# Reading a Binder Interface on an Allantoicase Domain

The target is an allantoicase domain-containing protein from Saccharomycetales, and the binder is a 78-residue minibinder. Every structure and every binding effect described here is a computed prediction; nothing has been measured.

Target sequence: MYPDGGIARFKLYGKVSSPIVSGNQQVGIDLASVVNGAVAWSYSDQHFGSADNLLLPGRGHDMSDGWETKRSRSADHTDWVIIKLGRQSSYIQKVIVDTAHYRGNFPQYITVHGYHNEPTDNTDCVELVGKVKVGPDQEHVYNIERDVNIAYIKLTIIPDGGVKRLRVWGR

Starting binder sequence: MIELTFDIAFDKNGKVVGAKLVASKNAEPFTDEEIELLKKVAASLAEEPPDLPIDEEGRRVVSFNALGYPFTLIAEEQ

Folding the sequences together gives this model.
Amino acid sequence: MYPDGGIARFKLYGKVSSPIVSGNQQVGIDLASVVNGAVAWSYSDQHFGSADNLLLPGRGHDMSDGWETKRSRSADHTDWVIIKLGRQSSYIQKVIVDTAHYRGNFPQYITVHGYHNEPTDNTDCVELVGKVKVGPDQEHVYNIERDVNIAYIKLTIIPDGGVKRLRVWGR
Amino acid sequence: MIELTFDIAFDKNGKVVGAKLVASKNAEPFTDEEIELLKKVAASLAEEPPDLPIDEEGRRVVSFNALGYPFTLIAEEQ
């Protein structure tokens, strides 16, 4: 509790050569979380906000720590981000696309596709979330519940805009 | 051992309003962008309730894996 606000000091310690060991998980984890080893692998644009913000824990408090792309004049434009999951899945439980705090600059539509291998133009994919309309300032939960082996996720936004967080729950 | 020291600023409601890297040690495996990401992670985790997990030595700690490394975040007592 910080009754008048303040500054707290934190130390982050990392071991240089320790491998990450996956736990035995009967319950899913967020495979797209930075704290579970996910990284923003590539993206089309991040003009107003870095793509790696999608992977942060928590929902944040304003638009400053989300992924936000430059406005397009074309309704057919898309922006995208590819996330390398923290580990390859065997099962995907659900996907959450969270537009928290994006009230006027959220995308009209999104899609979500999974890939076993690093995506290229002709890479086979699994459609997890087809083209759906999204709204402002809310979590959009898509229940998947499928046995799929993917190591990458592509979130596409149409035509552009801001997304606060992406969650990919699975094992 | 990699060591990053952050000062994390909170408003009166306990929300993070800023974070600053104030010292680093053995951080050369990481780019500036990766260190910025770790700062954001630390700030997000610091918004947890004041009852952070306590280790065997009585320190308030959070452990996680990022960027290929196991990390331990510790709130420094003041």

The site centres on a target strand, Gly6 to Val16, that offers greasy side chains (Phe10, Leu12), positive ones (Arg9, Lys11, Lys15) and a backbone open to pairing. Around it lie loops with Ser17, Val34, Pro57 and His61, and a short helical stretch with Asp52 and Asn53. The starting binder lays strands and a helix over this surface, and it is the first working design. Each variant changes the working design of the moment.

## The paired strands, a loop and the helix

**Problem.** One variant combines four substitutions: Glu3 to Asp and Phe10 to Tyr on the binder's first strand, Lys12 to Glu in the loop after it, and Phe64 to Trp on the third strand. What happens to predicted binding?

**Solution.** The set is predicted to be harmful, so the working design stays. In it, Glu3 forms a salt bridge with the target's Lys11, the binder's Phe10 rests on the target's Phe10, and Phe64 covers Leu12 and Val35. The new side chains cannot be placed with confidence, so the contacts do not show which substitution is to blame.

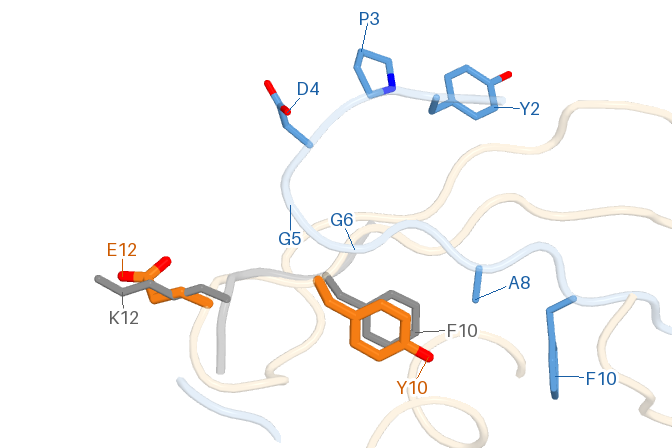
Close-up of Phe10 to Tyr and Lys12 to Glu, with the old side chains gray, the new ones orange, and target residues including Tyr2, Asp4 and Phe10 blue. Only one of the repeated predictions is pictured each time, with dashes for its possible hydrogen bonds; a bond that most other predictions lack is treated as absent in the text.

**Problem.** Val16, in a binder loop, is changed to Ile, a substitution that adds a single carbon. Does so small a change matter?

**Solution.** Val16 to Ile is predicted to be harmful, and Val16 is kept. The old residue has only a marginal contact with the target's His61, and the new one has no reliable placement. The contacts leave this result unexplained.

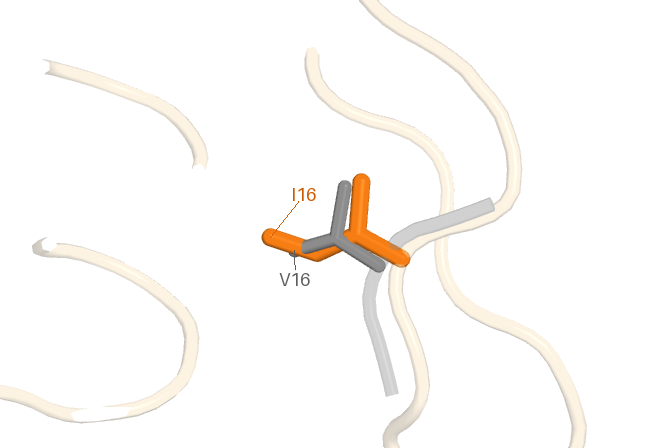
Close-up of Val16 to Ile, with no target residue close enough to be drawn.

**Problem.** Leu38 on the helix becomes Ile, and Leu73 on the last strand becomes Met. Can one greasy side chain stand in for another?

**Solution.** Together the two substitutions are predicted to be harmful, and both leucines stay. Leu38 sits against the target's Leu12, while Leu73 touches Phe10 and Leu12. All four side chains are nonpolar, so loss of greasiness is no explanation; a poorer fit is possible, but the modelled positions are too uncertain to show it.

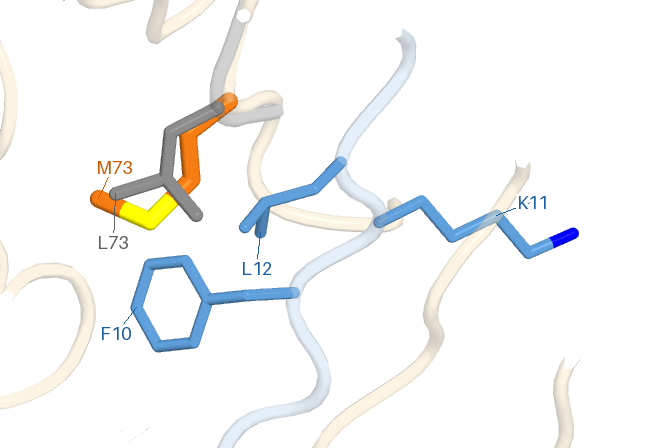
Close-up of Leu73 to Met beside the target's Phe10, Lys11 and Leu12.

**Problem.** Ile8, on the first strand, is replaced by Trp. Does a large aromatic ring improve this spot?

**Solution.** Ile8 to Trp is predicted to be harmful, so Ile8 remains. Its backbone pairs with the target's Ala8, and its side chain lies on Phe10. Trp is much bulkier and may not fit the same space, though its pose is uncertain.

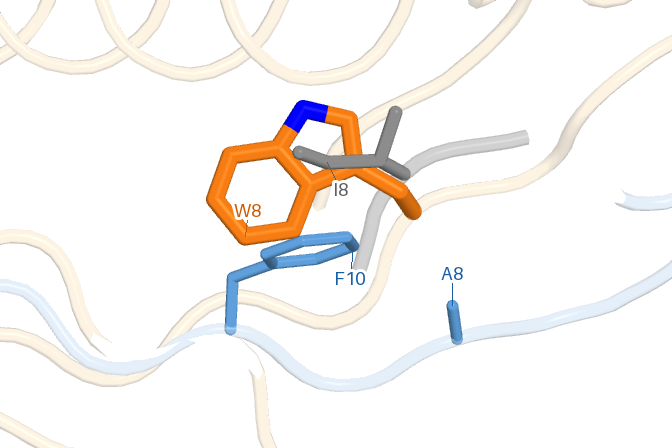
Close-up of Ile8 to Trp beside the target's Ala8 and Phe10.

**Problem.** Ala66, on the third strand, grows to Leu. Is there room for more greasy surface?

**Solution.** Ala66 to Leu is predicted to be severely harmful, and Ala66 is kept. The small alanine sits snugly on the target's Val34. Leu is just as nonpolar, so its extra size is the likelier problem, although its position is not modelled confidently.

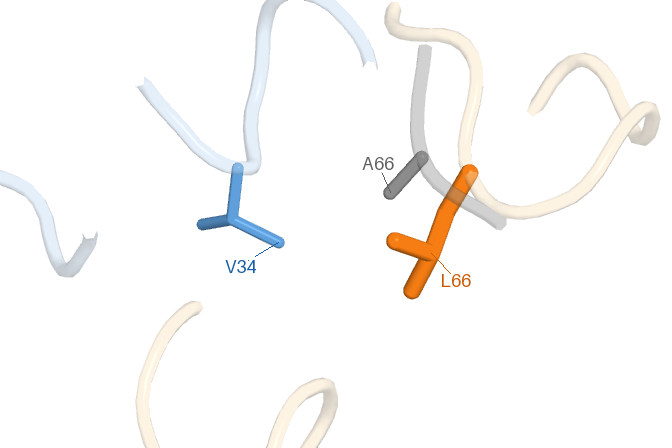
Close-up of Ala66 to Leu beside the target's Val34, with the variant laid onto the earlier design's pose.

## The loop facing His61

**Problem.** Lys15, in a binder loop, becomes Asn: shorter, and no longer charged. What follows?

**Solution.** Lys15 to Asn is predicted to be helpful, and it joins the working design. Asn15 still touches the target's His61, as Lys15 does. Nearby, the binder's Glu48 gains a hydrogen bond from its side chain to the backbone of Gly60. A compact polar residue seems to suit this spot.

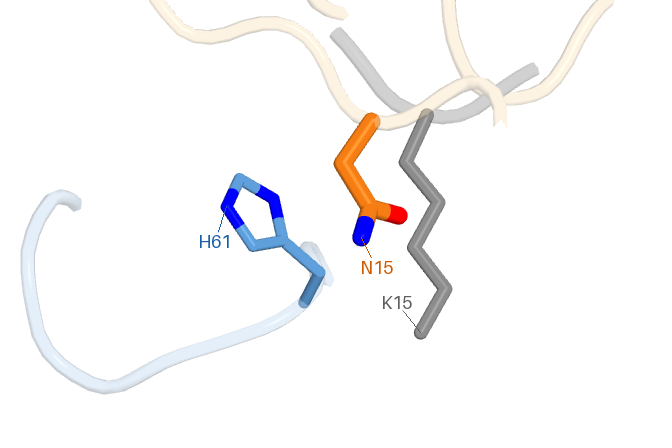
Close-up of Lys15 to Asn beside the target's His61.

## The strand edge facing Ser17

**Problem.** Two substitutions fall on the last strand: Pro70 to Asp and Ala75 to Lys. How does the pair fare?

**Solution.** The pair is predicted to be helpful, and both substitutions are carried forward. Asp70 keeps the backbone pairing with the target's Lys15 and adds hydrogen bonds to Ser17 through both its backbone and its side chain. Asn65 and Gly68 also gain hydrogen bonds to Ser17, while a few contacts elsewhere disappear, including one between Glu47 and His61. Lys75 still rests on Phe10, as Ala75 does. Asp's polarity plausibly suits Ser17, but the two effects are not separated.

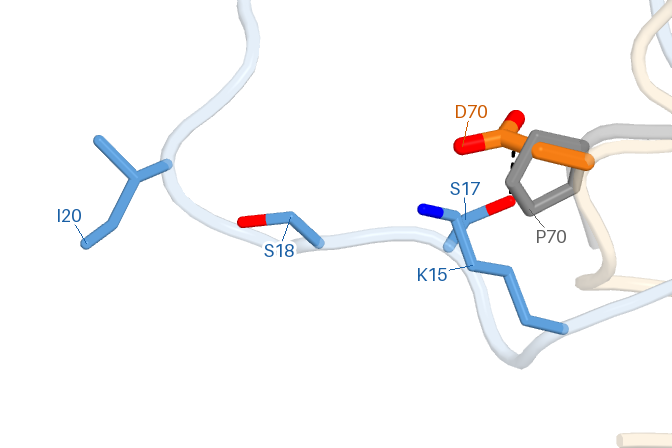
Close-up of Pro70 to Asp beside the target's Lys15, Ser17, Ser18 and Ile20.

## The last strand and its neighbours

**Problem.** Leu67, in a loop, becomes Val, and Glu76, near the end of the chain, becomes Arg. Does reversing a charge matter here?

**Solution.** The pair is predicted to be severely harmful and is dropped. Position 67 has no steady target contact before or after. Arg76 keeps the backbone pairing with the target's Arg9 and the contacts with Arg9 and Lys11, and even gains a hydrogen bond to Tyr13. Yet it places a positive charge among positive charges, a likely cause of trouble.

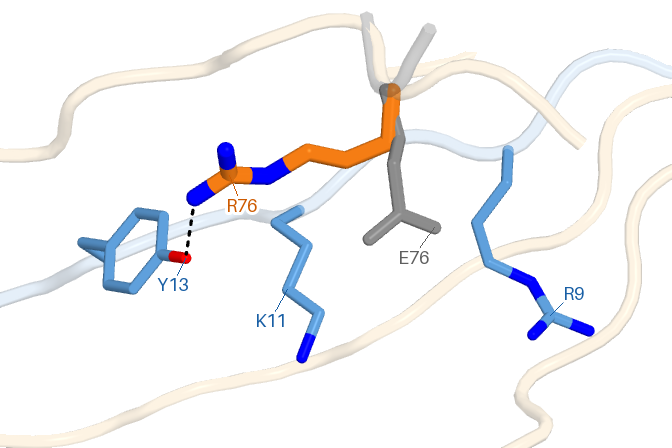
Close-up of Glu76 to Arg beside the target's Arg9, Lys11 and Tyr13.

**Problem.** On the last strand, Tyr69 becomes Leu and Leu73 becomes Arg. Can the strand hold its place?

**Solution.** The answer is a severely harmful predicted effect, and neither substitution is kept. The modelled binder shifts. Tyr69 loses its contacts with the target's Lys15 and Val16, and position 73 loses Phe10 and Leu12. A charged Arg is a poor match for that greasy pair, though the variant does not isolate it.

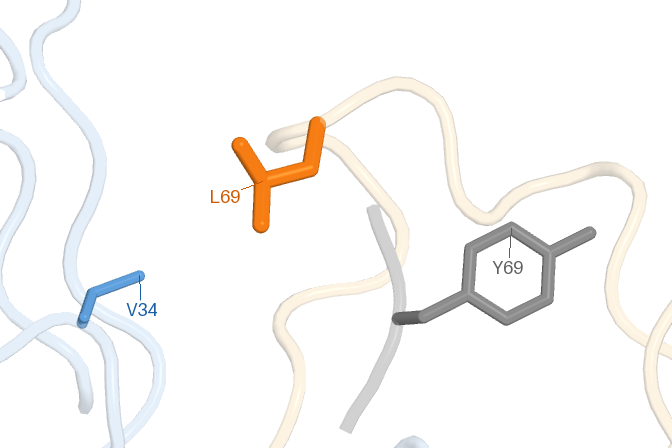
Close-up of Tyr69 to Leu beside the target's Val34, with the old binder laid onto the new pose.

**Problem.** Phe71 to Asp and Leu73 to Ile alter the same strand. Which matters more, the new charge or the reshaped greasy chain?

**Solution.** The variant cannot say; as a pair they are predicted to be severely harmful, and the working design is unchanged. The pose shifts again. Phe71 gives up Leu12 and Gly14 of the target, and position 73 gives up Phe10 and Leu12. Replacing a greasy ring with a negative charge beside Leu12 is a reasonable suspect.

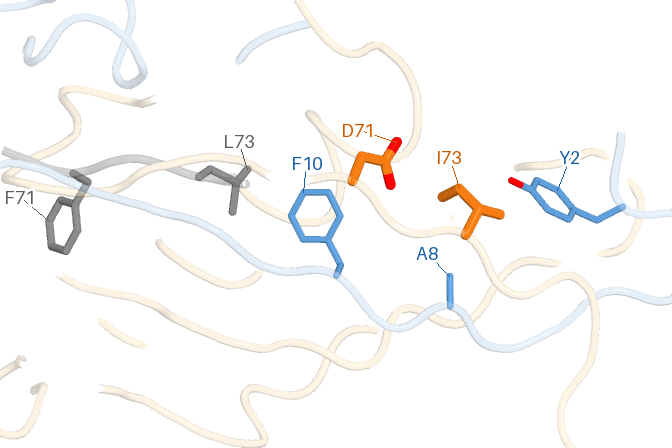
Close-up of Leu73 to Ile and Phe71 to Asp beside the target's Tyr2, Ala8 and Phe10, with the old binder laid onto the new pose.

**Problem.** Four substitutions arrive together: Phe6 to Leu and Phe10 to Met on the first strand, Phe64 to Lys on the third, and Glu76 to Asp near the chain's end. How much aromatic surface can go?

**Solution.** This set is predicted to be severely harmful and is set aside. Phe6 and Phe64 both cover the target's Leu12, and the binder's Phe10 meets its namesake on the target. Losing three aromatic rings, one to a charged Lys, probably weakens this greasy patch, but no new side chain is placed confidently.

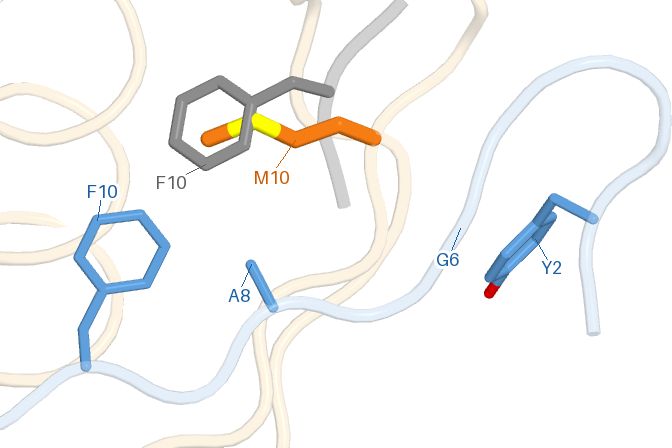
Close-up of Phe10 to Met beside the target's Tyr2, Gly6, Ala8 and Phe10.

## The first strand and the helix

**Problem.** Glu3, on the first strand, becomes Gln, and Leu37, on the helix, becomes Ala. One loses its charge, the other its bulk. With what effect?

**Solution.** Together they are predicted to be severely harmful, so Glu3 and Leu37 stay. Gln3 still touches the target's Tyr13 but, being neutral, cannot keep the salt bridge with Lys11. Ala37 no longer reaches Val34 and Asp52. Either loss could contribute.

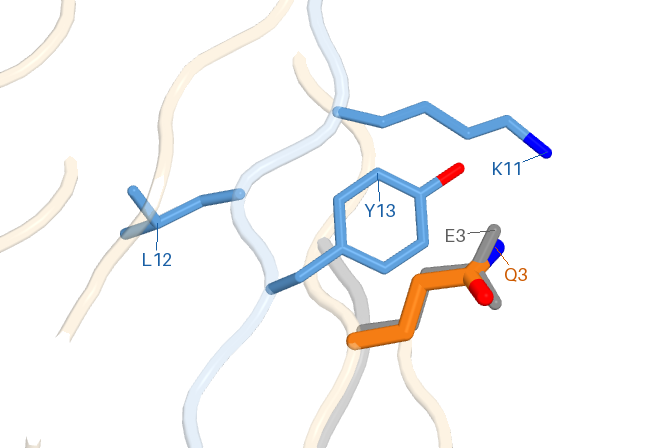
Close-up of Glu3 to Gln beside the target's Lys11, Leu12 and Tyr13.

**Problem.** The next variant joins Ile8 to Tyr and Phe10 to Met on the first strand with Ser44 to Leu on the helix and Gly68 to His in a loop. What is the combined effect?

**Solution.** The combination is predicted to be severely harmful, and none of it is adopted. At stake are the contacts of Ile8 and Phe10 with the target's Phe10, of Ser44 with Pro57, and the backbone hydrogen bonds of Gly68 to Ser17. With no dependable placement for the new residues, blame cannot be divided.

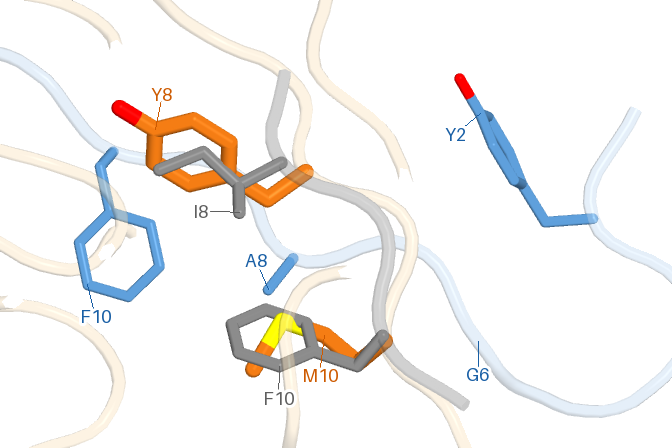
Close-up of Ile8 to Tyr and Phe10 to Met beside the target's Tyr2, Gly6, Ala8 and Phe10.

**Problem.** Leu4, on the first strand, becomes Phe. Does a ring help here?

**Solution.** Leu4 to Phe is predicted to be harmless, with binding about the same; Leu4 is retained. Phe4 keeps both the backbone pairing and the side-chain contact with the target's Leu12, and the neighbouring Thr5 gains a hydrogen bond to Lys11. Both side chains are nonpolar, which fits the small effect.

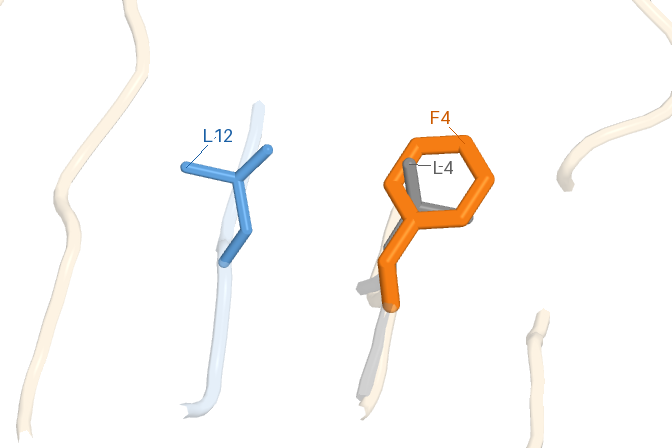
Close-up of Leu4 to Phe beside the target's Leu12.

**Problem.** Lys40, on the helix, becomes His. Can a shorter side chain do the same work?

**Solution.** Lys40 to His is predicted to be severely harmful, and Lys40 stays. The lysine makes a salt bridge with the target's Asp52, a hydrogen bond to Asn53 and contact with Leu56. His40 retains only a faint touch on Leu56, probably because it is shorter and less reliably charged.

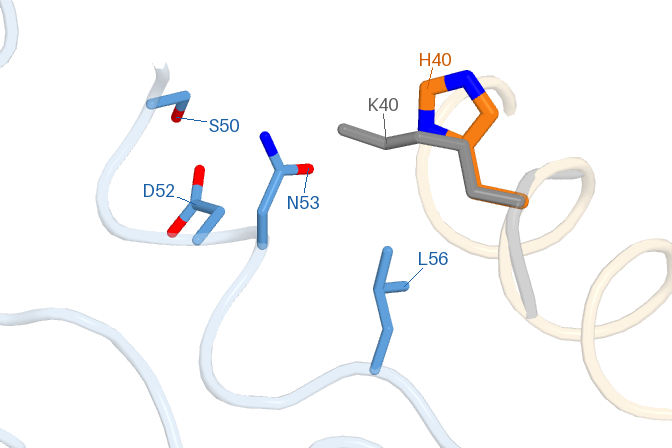
Close-up of Lys40 to His beside the target's Ser50, Asp52, Asn53 and Leu56.

**Problem.** Leu4 to Glu and Phe6 to Ala change the first strand, Leu38 to Glu the helix, and Gln78 to Lys the chain's end. What does the interface make of them?

**Solution.** They are predicted to be severely harmful as a group, and the working design is untouched. Leu4, Phe6 and Leu38 all cover the target's Leu12. Two negative charges and a loss of bulk there plausibly spoil a greasy contact, though the new pose is uncertain.

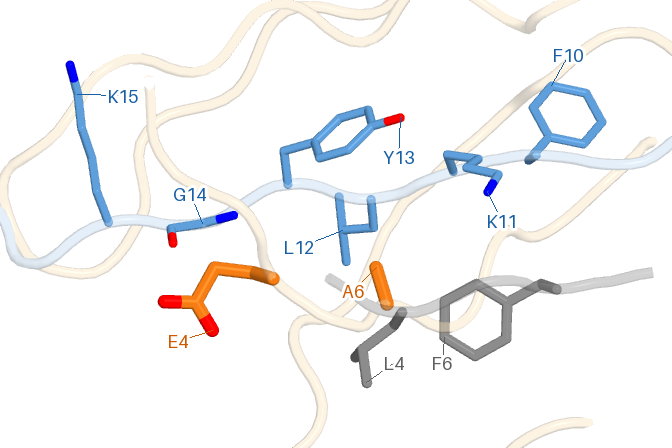
Close-up of Phe6 to Ala and Leu4 to Glu beside target residues including Phe10, Leu12 and Gly14, with the variant laid onto the earlier design's pose.

## The helix end, a loop and the last strand

**Problem.** Ser44 to Arg on the helix, Leu52 to Trp in a loop, and Tyr69 to Phe and Ile74 to Val on the last strand come as one variant. Do they work together?

**Solution.** The set is predicted to be helpful, and all four substitutions enter the working design. Arg44 keeps its contact with the target's Pro57 and gains a salt bridge with Asp65, despite lying near the like-charged Arg165. Trp52 newly reaches Phe10. Phe69 and Val74 preserve the contacts of the residues they replace. The new charge pair and aromatic contact may both help, but their shares are unknown.

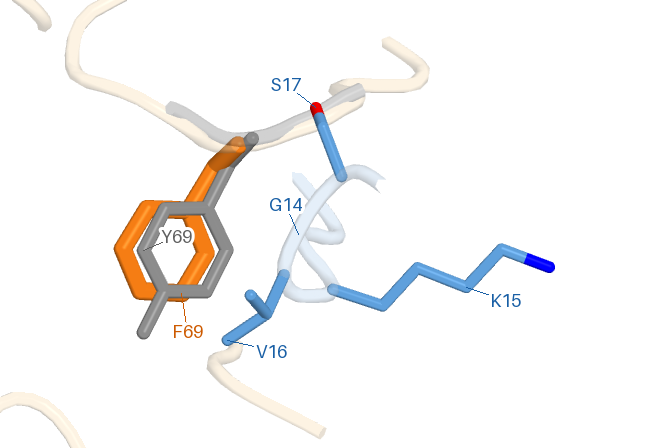
Close-up of Tyr69 to Phe beside the target's Gly14, Lys15, Val16 and Ser17.

## The final design

The last working design is the best overall, with predicted binding far better than the start. It carries Lys15 to Asn, Ser44 to Arg, Leu52 to Trp, Tyr69 to Phe, Pro70 to Asp, Ile74 to Val and Ala75 to Lys.

Final binder sequence: MIELTFDIAFDKNGNVVGAKLVASKNAEPFTDEEIELLKKVAARLAEEPPDWPIDEEGRRVVSFNALGFDFTLVKEEQ

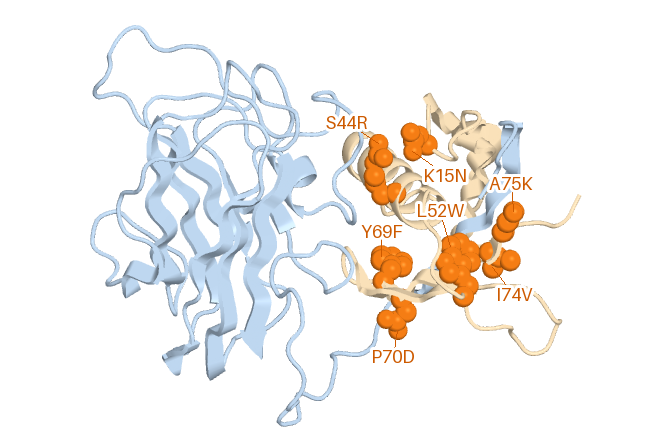
The whole final complex, with the target pale blue, the binder pale orange, and the side chains that differ from the start shown as orange spheres.

## What this target wants from a binder

The predictions favor a greasy core over the target's Phe10 and Leu12, built from binder residues 4, 6, 8, 10, 38, 64, 71 and 73. Position 4 tolerates Leu or Phe. Position 8 favors Ile over Trp, and position 66, facing Val34, favors a small Ala over Leu. Charges in the core appear only in harmful variants, always alongside other substitutions, so that warning is likely rather than proven.

Around the core, charge and polarity count. Lys40 facing Asp52 and Asn53 has the clearest support, since its substitution is tested alone. Glu3 and Glu76 suit the positive Lys11, and the variants that alter them fare badly, though never with one change by itself. Asn15 is favored beside His61. Asp70 facing Ser17 and Arg44 facing Asp65 look promising, but each arrives with companions. An aromatic residue at 69 fits the evidence, with the same caution.

What to avoid, on these predictions, is extra bulk at 8 or 66, a shortened side chain at 40, and positive charge at 76. Val16 is best left alone, even though its contacts do not say why.